# A minibinder against a Methylacidiphilum PA domain-containing protein

The target, a PA domain-containing protein from Methylacidiphilum, or possibly one domain of it: MLKSREIQKLSFIFFSLLLLSSPVLAKTSFFPAPKPERHGPGSVRSKPQILSLVIDGKTVPVDVWVDSQPNYPYRVLGLIETNRQRKHAARVAVEHGADGIILLKRQELPYVPRWVGRHRGTLRFSEFRYWWAIKK

The starting minibinder, 84 residues long: MSLEEIKKLLKKDPESFKKGAEELIDIIEEQLEKDPKGIEEYTNSLSEELKQPIYGLIEDNTLIVNIVNKDGMTFRAELPIKSQ

In silico complex, binder last:
């Protein structure tokens, strides 16, 4: 049986540990490209997946390129970093003027370890996915 | 290390990419000490100079840098910004 003082002490320690914990929050960030770069089409036979968003009461189609490159010329408007479903990347892309997104992280890419240190740099195959926001 | 040497490393192989990215972050950190207000613009200007997808964004008083290689791998760094 714990004494009242020991119960208070344990509660304080437990509460303090909870305050020190940083849960991984759902996040989608947009990194604007400094200069929109034009890219040529990949294959004329490639086809996107179409994702329909509802934004301000309107249905907005978004081209989603996962395993292929766009079959049309495009500009890269920015980089999207997200740990949420692809629809959130698409929404942020449209908010910045895009009409498509391209998944940059492919399953066949090799796993590389994260670095730790003062720079906190990593090679990412983590919970975050990276998309280019594009405009045709 | 010079920016030209970094440019070559960023385009070579995954270990060279890591080395080049680490060296680039060191340069960005030096510039951050000199000019914190201009660091986001400076970081983003490196993309054209190095012909490399490089993205800088300030969030929560922290510069976040993403460097993307030809294979779609990313190197991510966070650099805290000191208030002056």
């Amino acid at each position: 049986m714990l004494k009242s003082r020991e119960i208070q002490k344990l509660s304080f320690i437990f509460f303090s540990l909870l305050l020190l914990s940083s849960p991984v929050l759902a996040k989608t960030s947009f990194f604007p490209a400094p200069k929109p770069e034009r890219h040529g089409p990949g294959s004329v036979r490639s086809k996107p997946q179409i994702l329909s968003l509802v934004i301000d009461g309107k249905t907005v189609p978004v081209d989603v390129w996962v395993d292929s490159q766009p079959n049309y010329p495009y500009r890269v408007l920015g980089l999207i970093e997200t740990n949420r479903q692809r629809k959130h990347a698409a929404r942020v892309a449209v908010e910045h003027g895009a009409d498509g997104i391209i998944l940059l992280k492919r399953q066949e890419l090799p796993y590389v370890p994260r670095w730790v240190g003062r720079h906190r740099g990593t090679l990412r195959f983590s919970e975050f996915r990276y998309w280019w926001a594009i405009k045709k | 290390m010079s920016l030209e040497e970094i440019k070559k490393l960023l385009k070579k192989d995954p270990e060279s990419f890591k080395k080049g990215a680490e060296e680039l972050i060191d340069i960005i950190e030096e510039q951050l000490e000199k000019d914190p207000k201009g660091i986001e613009e400076y970081t983003n200007s490196l993309s054209e100079e190095l012909k490399q997808p490089i993205y800088g964004l300030i969030e929560d008083n922290t510069l976040i840098v993403n460097i993307v290689n030809k294979d779609g791998m990313t190197f991510r760094a966070e650099l805290p910004i000191k208030s002056q």

The site centres on target strands presenting F31, L79, Y130 and W132, bordered by P34 and the charged K27, E81 and R120. The binder meets it mainly with three strands, carrying Y55 on the first, I64 and N66 on the second, and T74, R76 and E78 on the third.

All structures and outcomes here are computed predictions, and real binding may differ. Each step makes substitutions in the best binder so far, which we call the parent.

## The second and third strands

N66Y+A77I is predicted to render the binder far less potent. Binder N66 rests against target L79, while A77 has no stable contact. Tyrosine may be too bulky here, or isoleucine may disturb the binder's fold, but the variant cannot be placed reliably enough to tell.

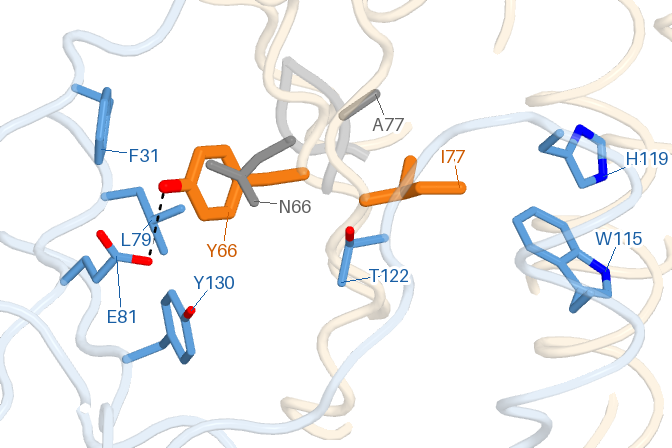
N66Y+A77I near target F31, L79 and Y130, with old side chains gray, new ones orange and target residues blue. In every panel, a dashed line is a polar contact in that particular model; a bond that most other predictions lack is treated as absent in the text.

The D71N+E78F variant, set against the parent, is a much weaker binder in the prediction. Binder E78 holds target R120 through a salt bridge and a backbone hydrogen bond, whereas D71 has no regular partner. No convincing complex forms, possibly because phenylalanine cannot replace that charge pairing.

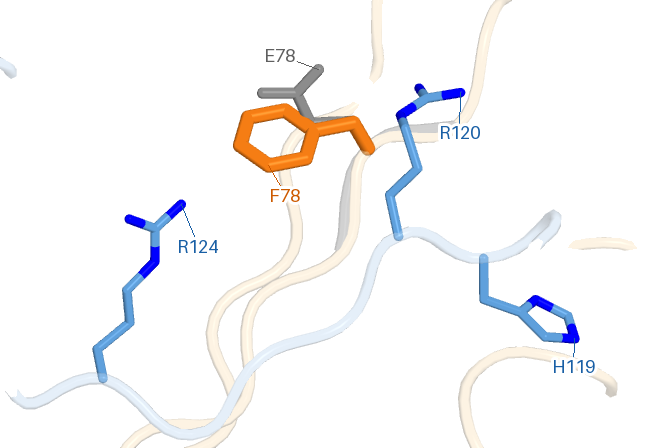
E78F laid onto the parent's pose, with target H119, R120 and R124.

As far as predicted binding goes, N66R+T74V is beneficial, and it becomes the parent. Where asparagine meets only target L79, arginine lies across F31, L79 and Y130 and forms a salt bridge with E81. A long hydrocarbon stem with a positive tip seems well suited to a greasy patch beside an acid. Binder V74 keeps threonine's contact with target Y130, which binder R76 now also engages. Either substitution could supply the gain.

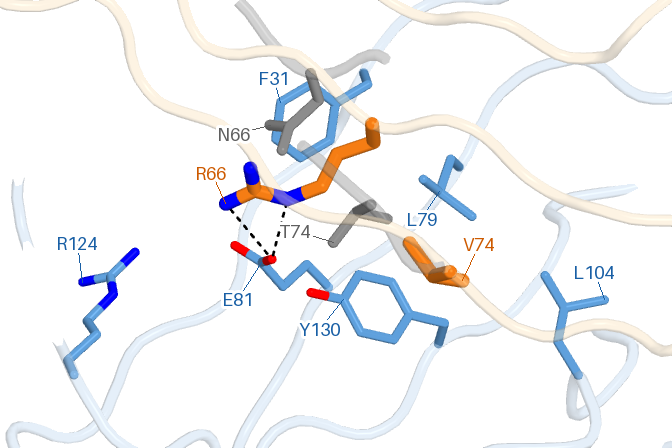
N66R+T74V with target F31, L79, E81 and Y130.

Following R66V+R76H, the modelled complex shows severely impaired binding. Both binder arginines lean on target Y130 in the parent, with R66 paired to E81 and R76 hydrogen bonding to S126 and Y130. The shorter replacements probably cannot span this network, though the variant has no dependable pose to inspect.

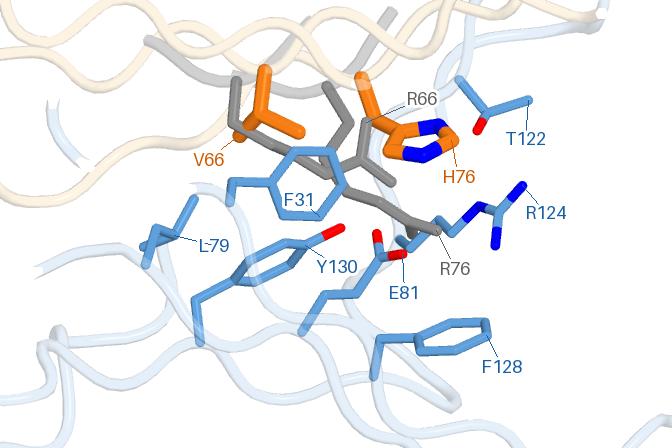
R66V+R76H with target F31, L79, E81 and Y130.

## The second helix, the loops and the sheet

E29F+K82I leaves the binder about as potent as the parent in the prediction. Binder E29 gives up a hydrogen bond to target H119, phenylalanine finds no lasting partner, and position 82 has none either way. The pose shifts, bringing binder S47 onto target P34 and binder E48 into a salt bridge with target K35, which may compensate.

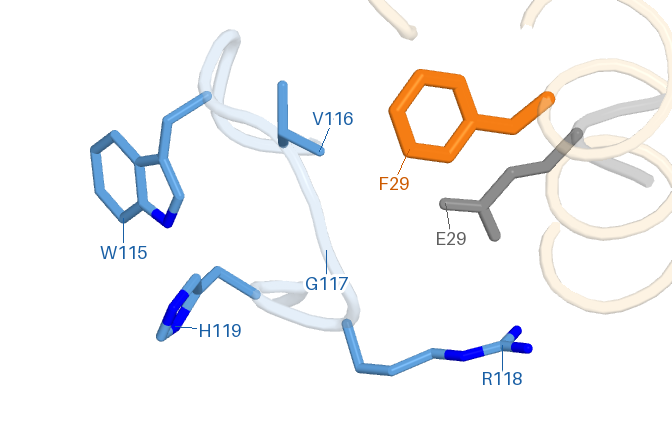
E29F with target W115, R118 and H119.

The E29F+R76L variant is computed to be a roughly equivalent binder. Target H119 again loses its partner, and binder L76 trades arginine's hydrogen bonds for nonpolar contact with target F125 and Y130. As the binder moves, its G72 pairs backbone to backbone with target K105. Arginine at 76 therefore looks replaceable, but the parent stays.

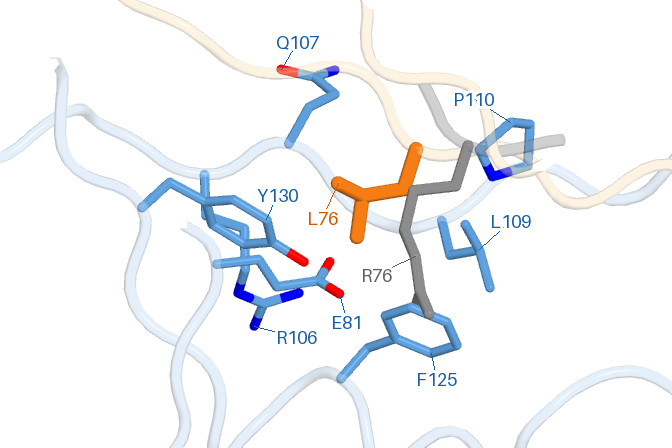
R76L with target E81, F125 and Y130.

For expected binding, E29H+P53V+R66A+D71W is neutral, and it is not kept. Alanine abandons the packing and salt bridge of binder R66, only grazing target L79. In the shifted pose, however, binder V53 meets target P34 and E37, and binder H29 meets target W115. Position 71 still just brushes target K105. Gains at the edges may offset a loss in the middle.

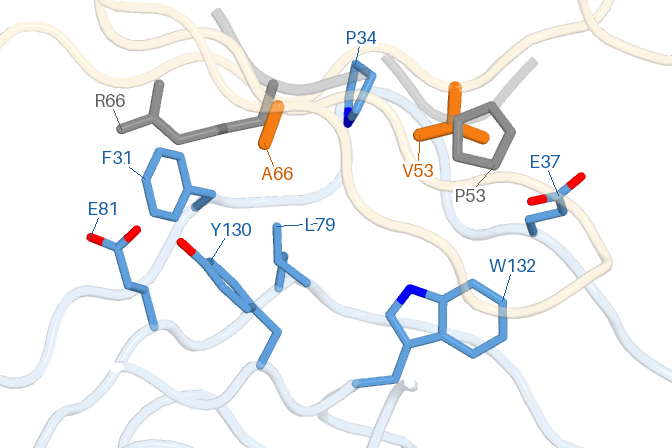
R66A and P53V with target P34, E37, L79 and E81.

## The start of the third strand and the third helix

G72Q renders the binder more potent in the prediction and is carried forward. Glycine scarcely reaches target L104 and K105. Glutamine lies against L104 and W132, hydrogen bonds to Q69 and pairs its backbone with that of K105. The pose adjusts so that binder P53, V68 and V74 pick up target E37, W132 and L104, respectively. This gain belongs to one substitution, probably because glutamine offers both a stem to pack and an amide to bond.

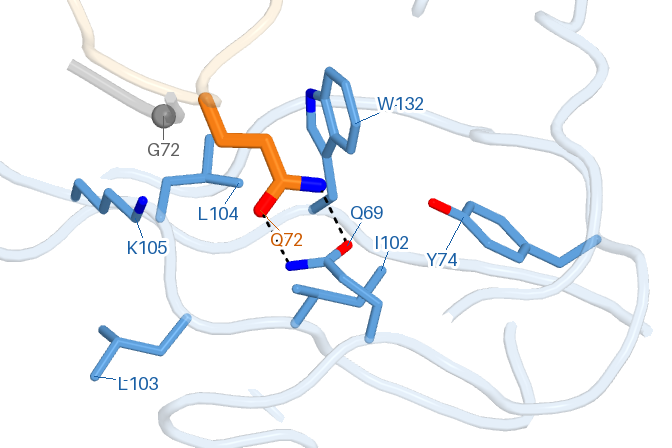
G72Q with target Q69, L104, K105 and W132.

Set against this parent, N44W+V74Q is a far weaker predicted binder. Binder N44 sits on target P34, and V74 against target L104 and Y130. The variant has no trustworthy placement. A large indole may crowd the proline, or a longer polar side chain may fit valine's nonpolar niche poorly.

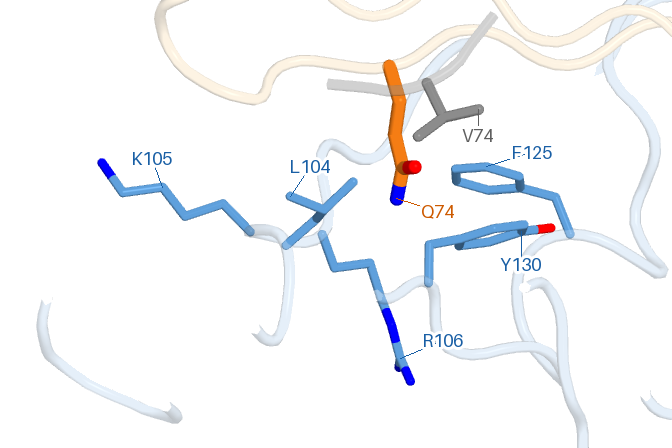
V74Q with target L104, K105 and Y130.

As far as modelled binding goes, S47L is strongly detrimental. Serine only skims target P34 and E37, and leucine does make fuller contact with P34. Yet binder Y55 and R66 lose their hydrogen bonds to target W132 and Y130, and binder I64 leaves target F31. New contacts with target L79 and E81 do not make up for this. The extra bulk at the edge may unseat the sheet.

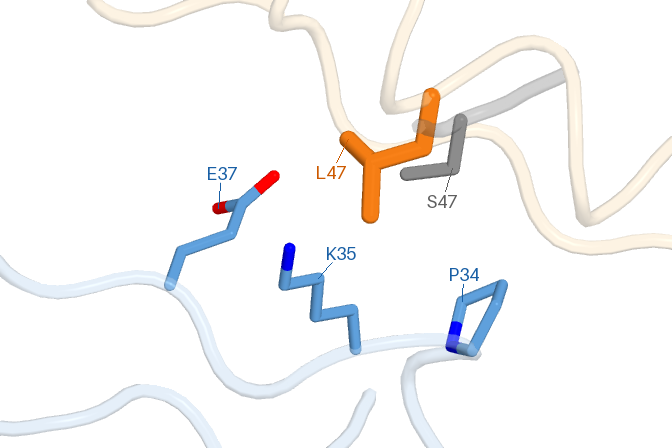
S47L with target P34, K35 and E37.

## The sheet face and its flanking helices

Following Y55F+I64L, the complex shows improved predicted binding, giving a new parent. Binder F55 still covers target F31, P32, A33 and L79, and now packs against W132 instead of hydrogen bonding to it. Binder L64 keeps isoleucine's contact with target F31. The pose shifts and hydrogen bonds to target Q69 and Y130 disappear, so the contacts do not readily explain the gain.

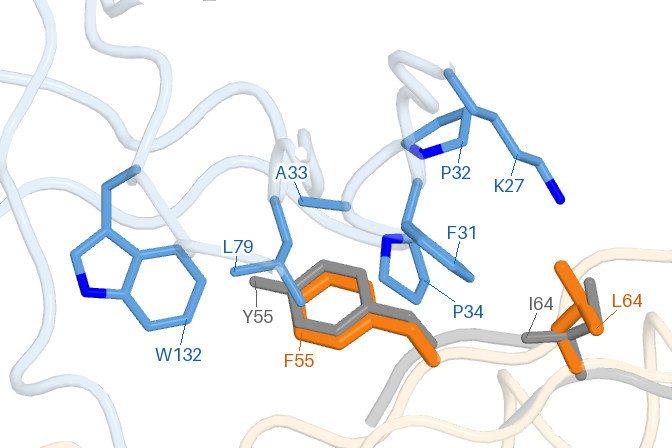
Y55F+I64L with target F31, A33, L79 and W132.

M73T+V74K is expected to render the binder less potent. Binder position 73 retains target L109, and 74 retains target Y130 while adding a hydrogen bond to the target's K105 backbone. The cost is not obvious from these contacts, but could lie in partly burying a charge or in shortening the methionine.

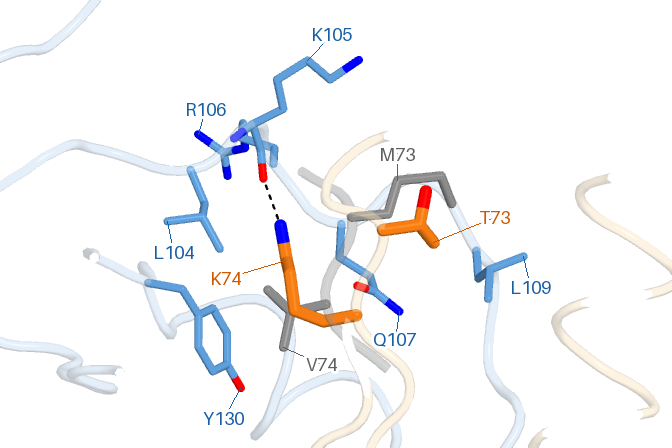
M73T+V74K with target K105, L109 and Y130.

The F17W+N44V+F55W+Q72I variant is modelled as a far weaker binder than the parent. Binder F17 has no persistent contact, but N44 covers target P34, F55 the patch around target F31, and Q72 target L104 and K105. Tryptophan may overfill that patch, and isoleucine lacks glutamine's amide. With so much changed and no credible pose, the cause stays open.

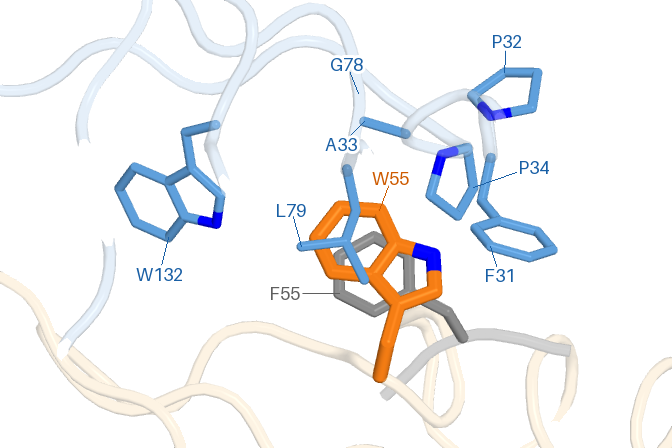
F55W with target F31, A33, L79 and W132.

For predicted binding, N44F+E48D is highly detrimental. In the parent, binder N44 touches target P34 and E48 only just reaches target K35, while the variant settles into no clear pose. An aromatic at 44 again accompanies a large loss, suggesting limited room, though aspartate could also weaken the helix.

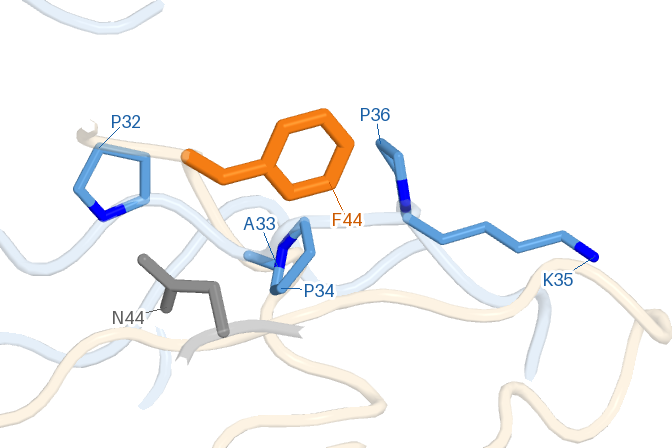
N44F laid onto the parent's pose, with target A33, P34 and K35.

Following K18G, computed binding is essentially unchanged, and the parent is retained. The pose moves, but neither lysine nor glycine at this second-helix position holds a consistent target contact, which may be why the change matters little.

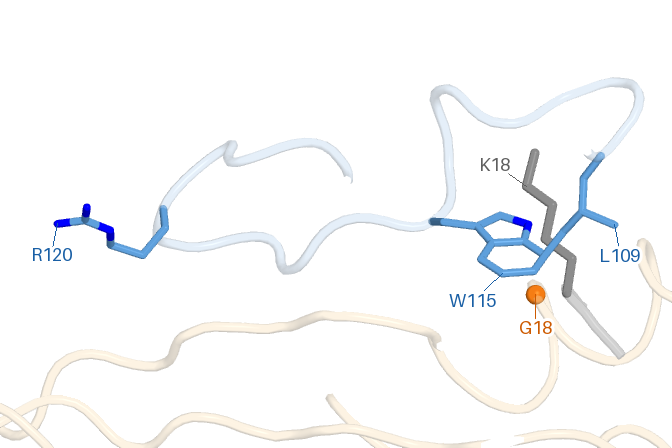
K18G with target L109, W115 and R120.

E23Y+F55T renders the binder far less potent in the prediction. Binder E23 has no regular target partner, whereas the F55 ring spans target F31, P32, A33, L79 and W132. Threonine is too small to cover that surface and is the likelier cause, although the variant's placement is uncertain and the substitutions are not separated.

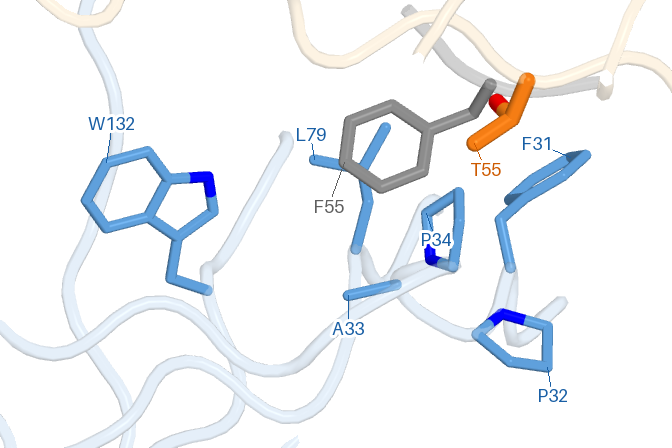
F55T with target F31, A33, L79 and W132.

As far as predicted binding goes, E40L+S47A+K51N+F55Y is beneficial, and it is kept. The restored binder Y55 retains most of the ring's packing and hydrogen bonds to target E37 and W132. Binder A47 settles onto target P34 with much less bulk than leucine, and binder Q72 regains its Q69 bond, K105 backbone pairing and W132 packing on the target. Positions 40 and 51 make no sustained contact before or after. Since both directions of the tyrosine–phenylalanine exchange accompany gains, neither ring is shown to be superior.

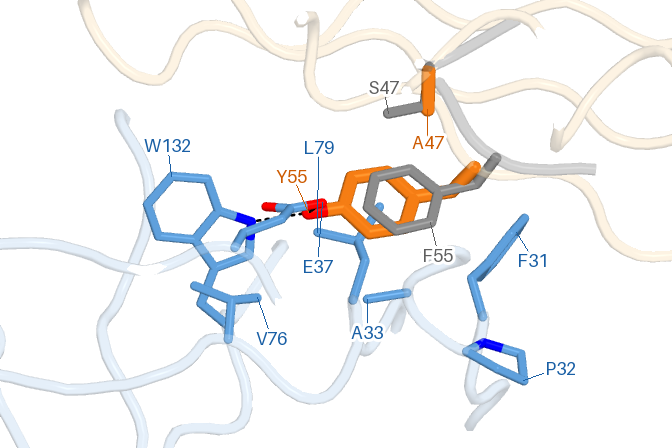
F55Y and S47A with target F31, E37, L79 and W132.

## The whole interface

The best design carries E40L+S47A+K51N+I64L+N66R+G72Q+T74V. It is predicted to bind far better than the start, with a confidently modelled interface.

Its sequence: MSLEEIKKLLKKDPESFKKGAEELIDIIEEQLEKDPKGILEYTNSLAEELNQPIYGLIEDNTLLVRIVNKDQMVFRAELPIKSQ

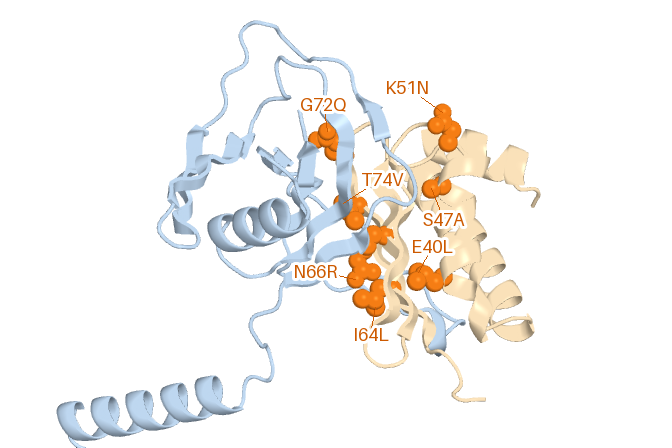
The final complex, with the target pale blue, the binder pale orange and side chains that differ from the start as orange spheres.

The predictions favor a binder sheet that covers target F31, L79, L104, Y130 and W132, with polar groups reaching the surrounding residues. Binder position 55 wants tyrosine or phenylalanine, supported by aliphatic residues at 57 and 64 over target F31. Arginine at 66 combines packing with a salt bridge to target E81, although alanine is tolerated alongside other changes. Glutamine at 72 is the one gain shown in isolation, and the valines at 68 and 74 supply compact packing nearby. Position 76 accepts arginine or leucine against target Y130.

Beside target P34, the predictions favor keeping binder N44 and a small residue at 47, where leucine alone is very costly. They also caution, from combined substitutions only, against aromatics at 44, tryptophan or threonine at 55, tyrosine or valine at 66, long polar side chains at 74 and phenylalanine at 78.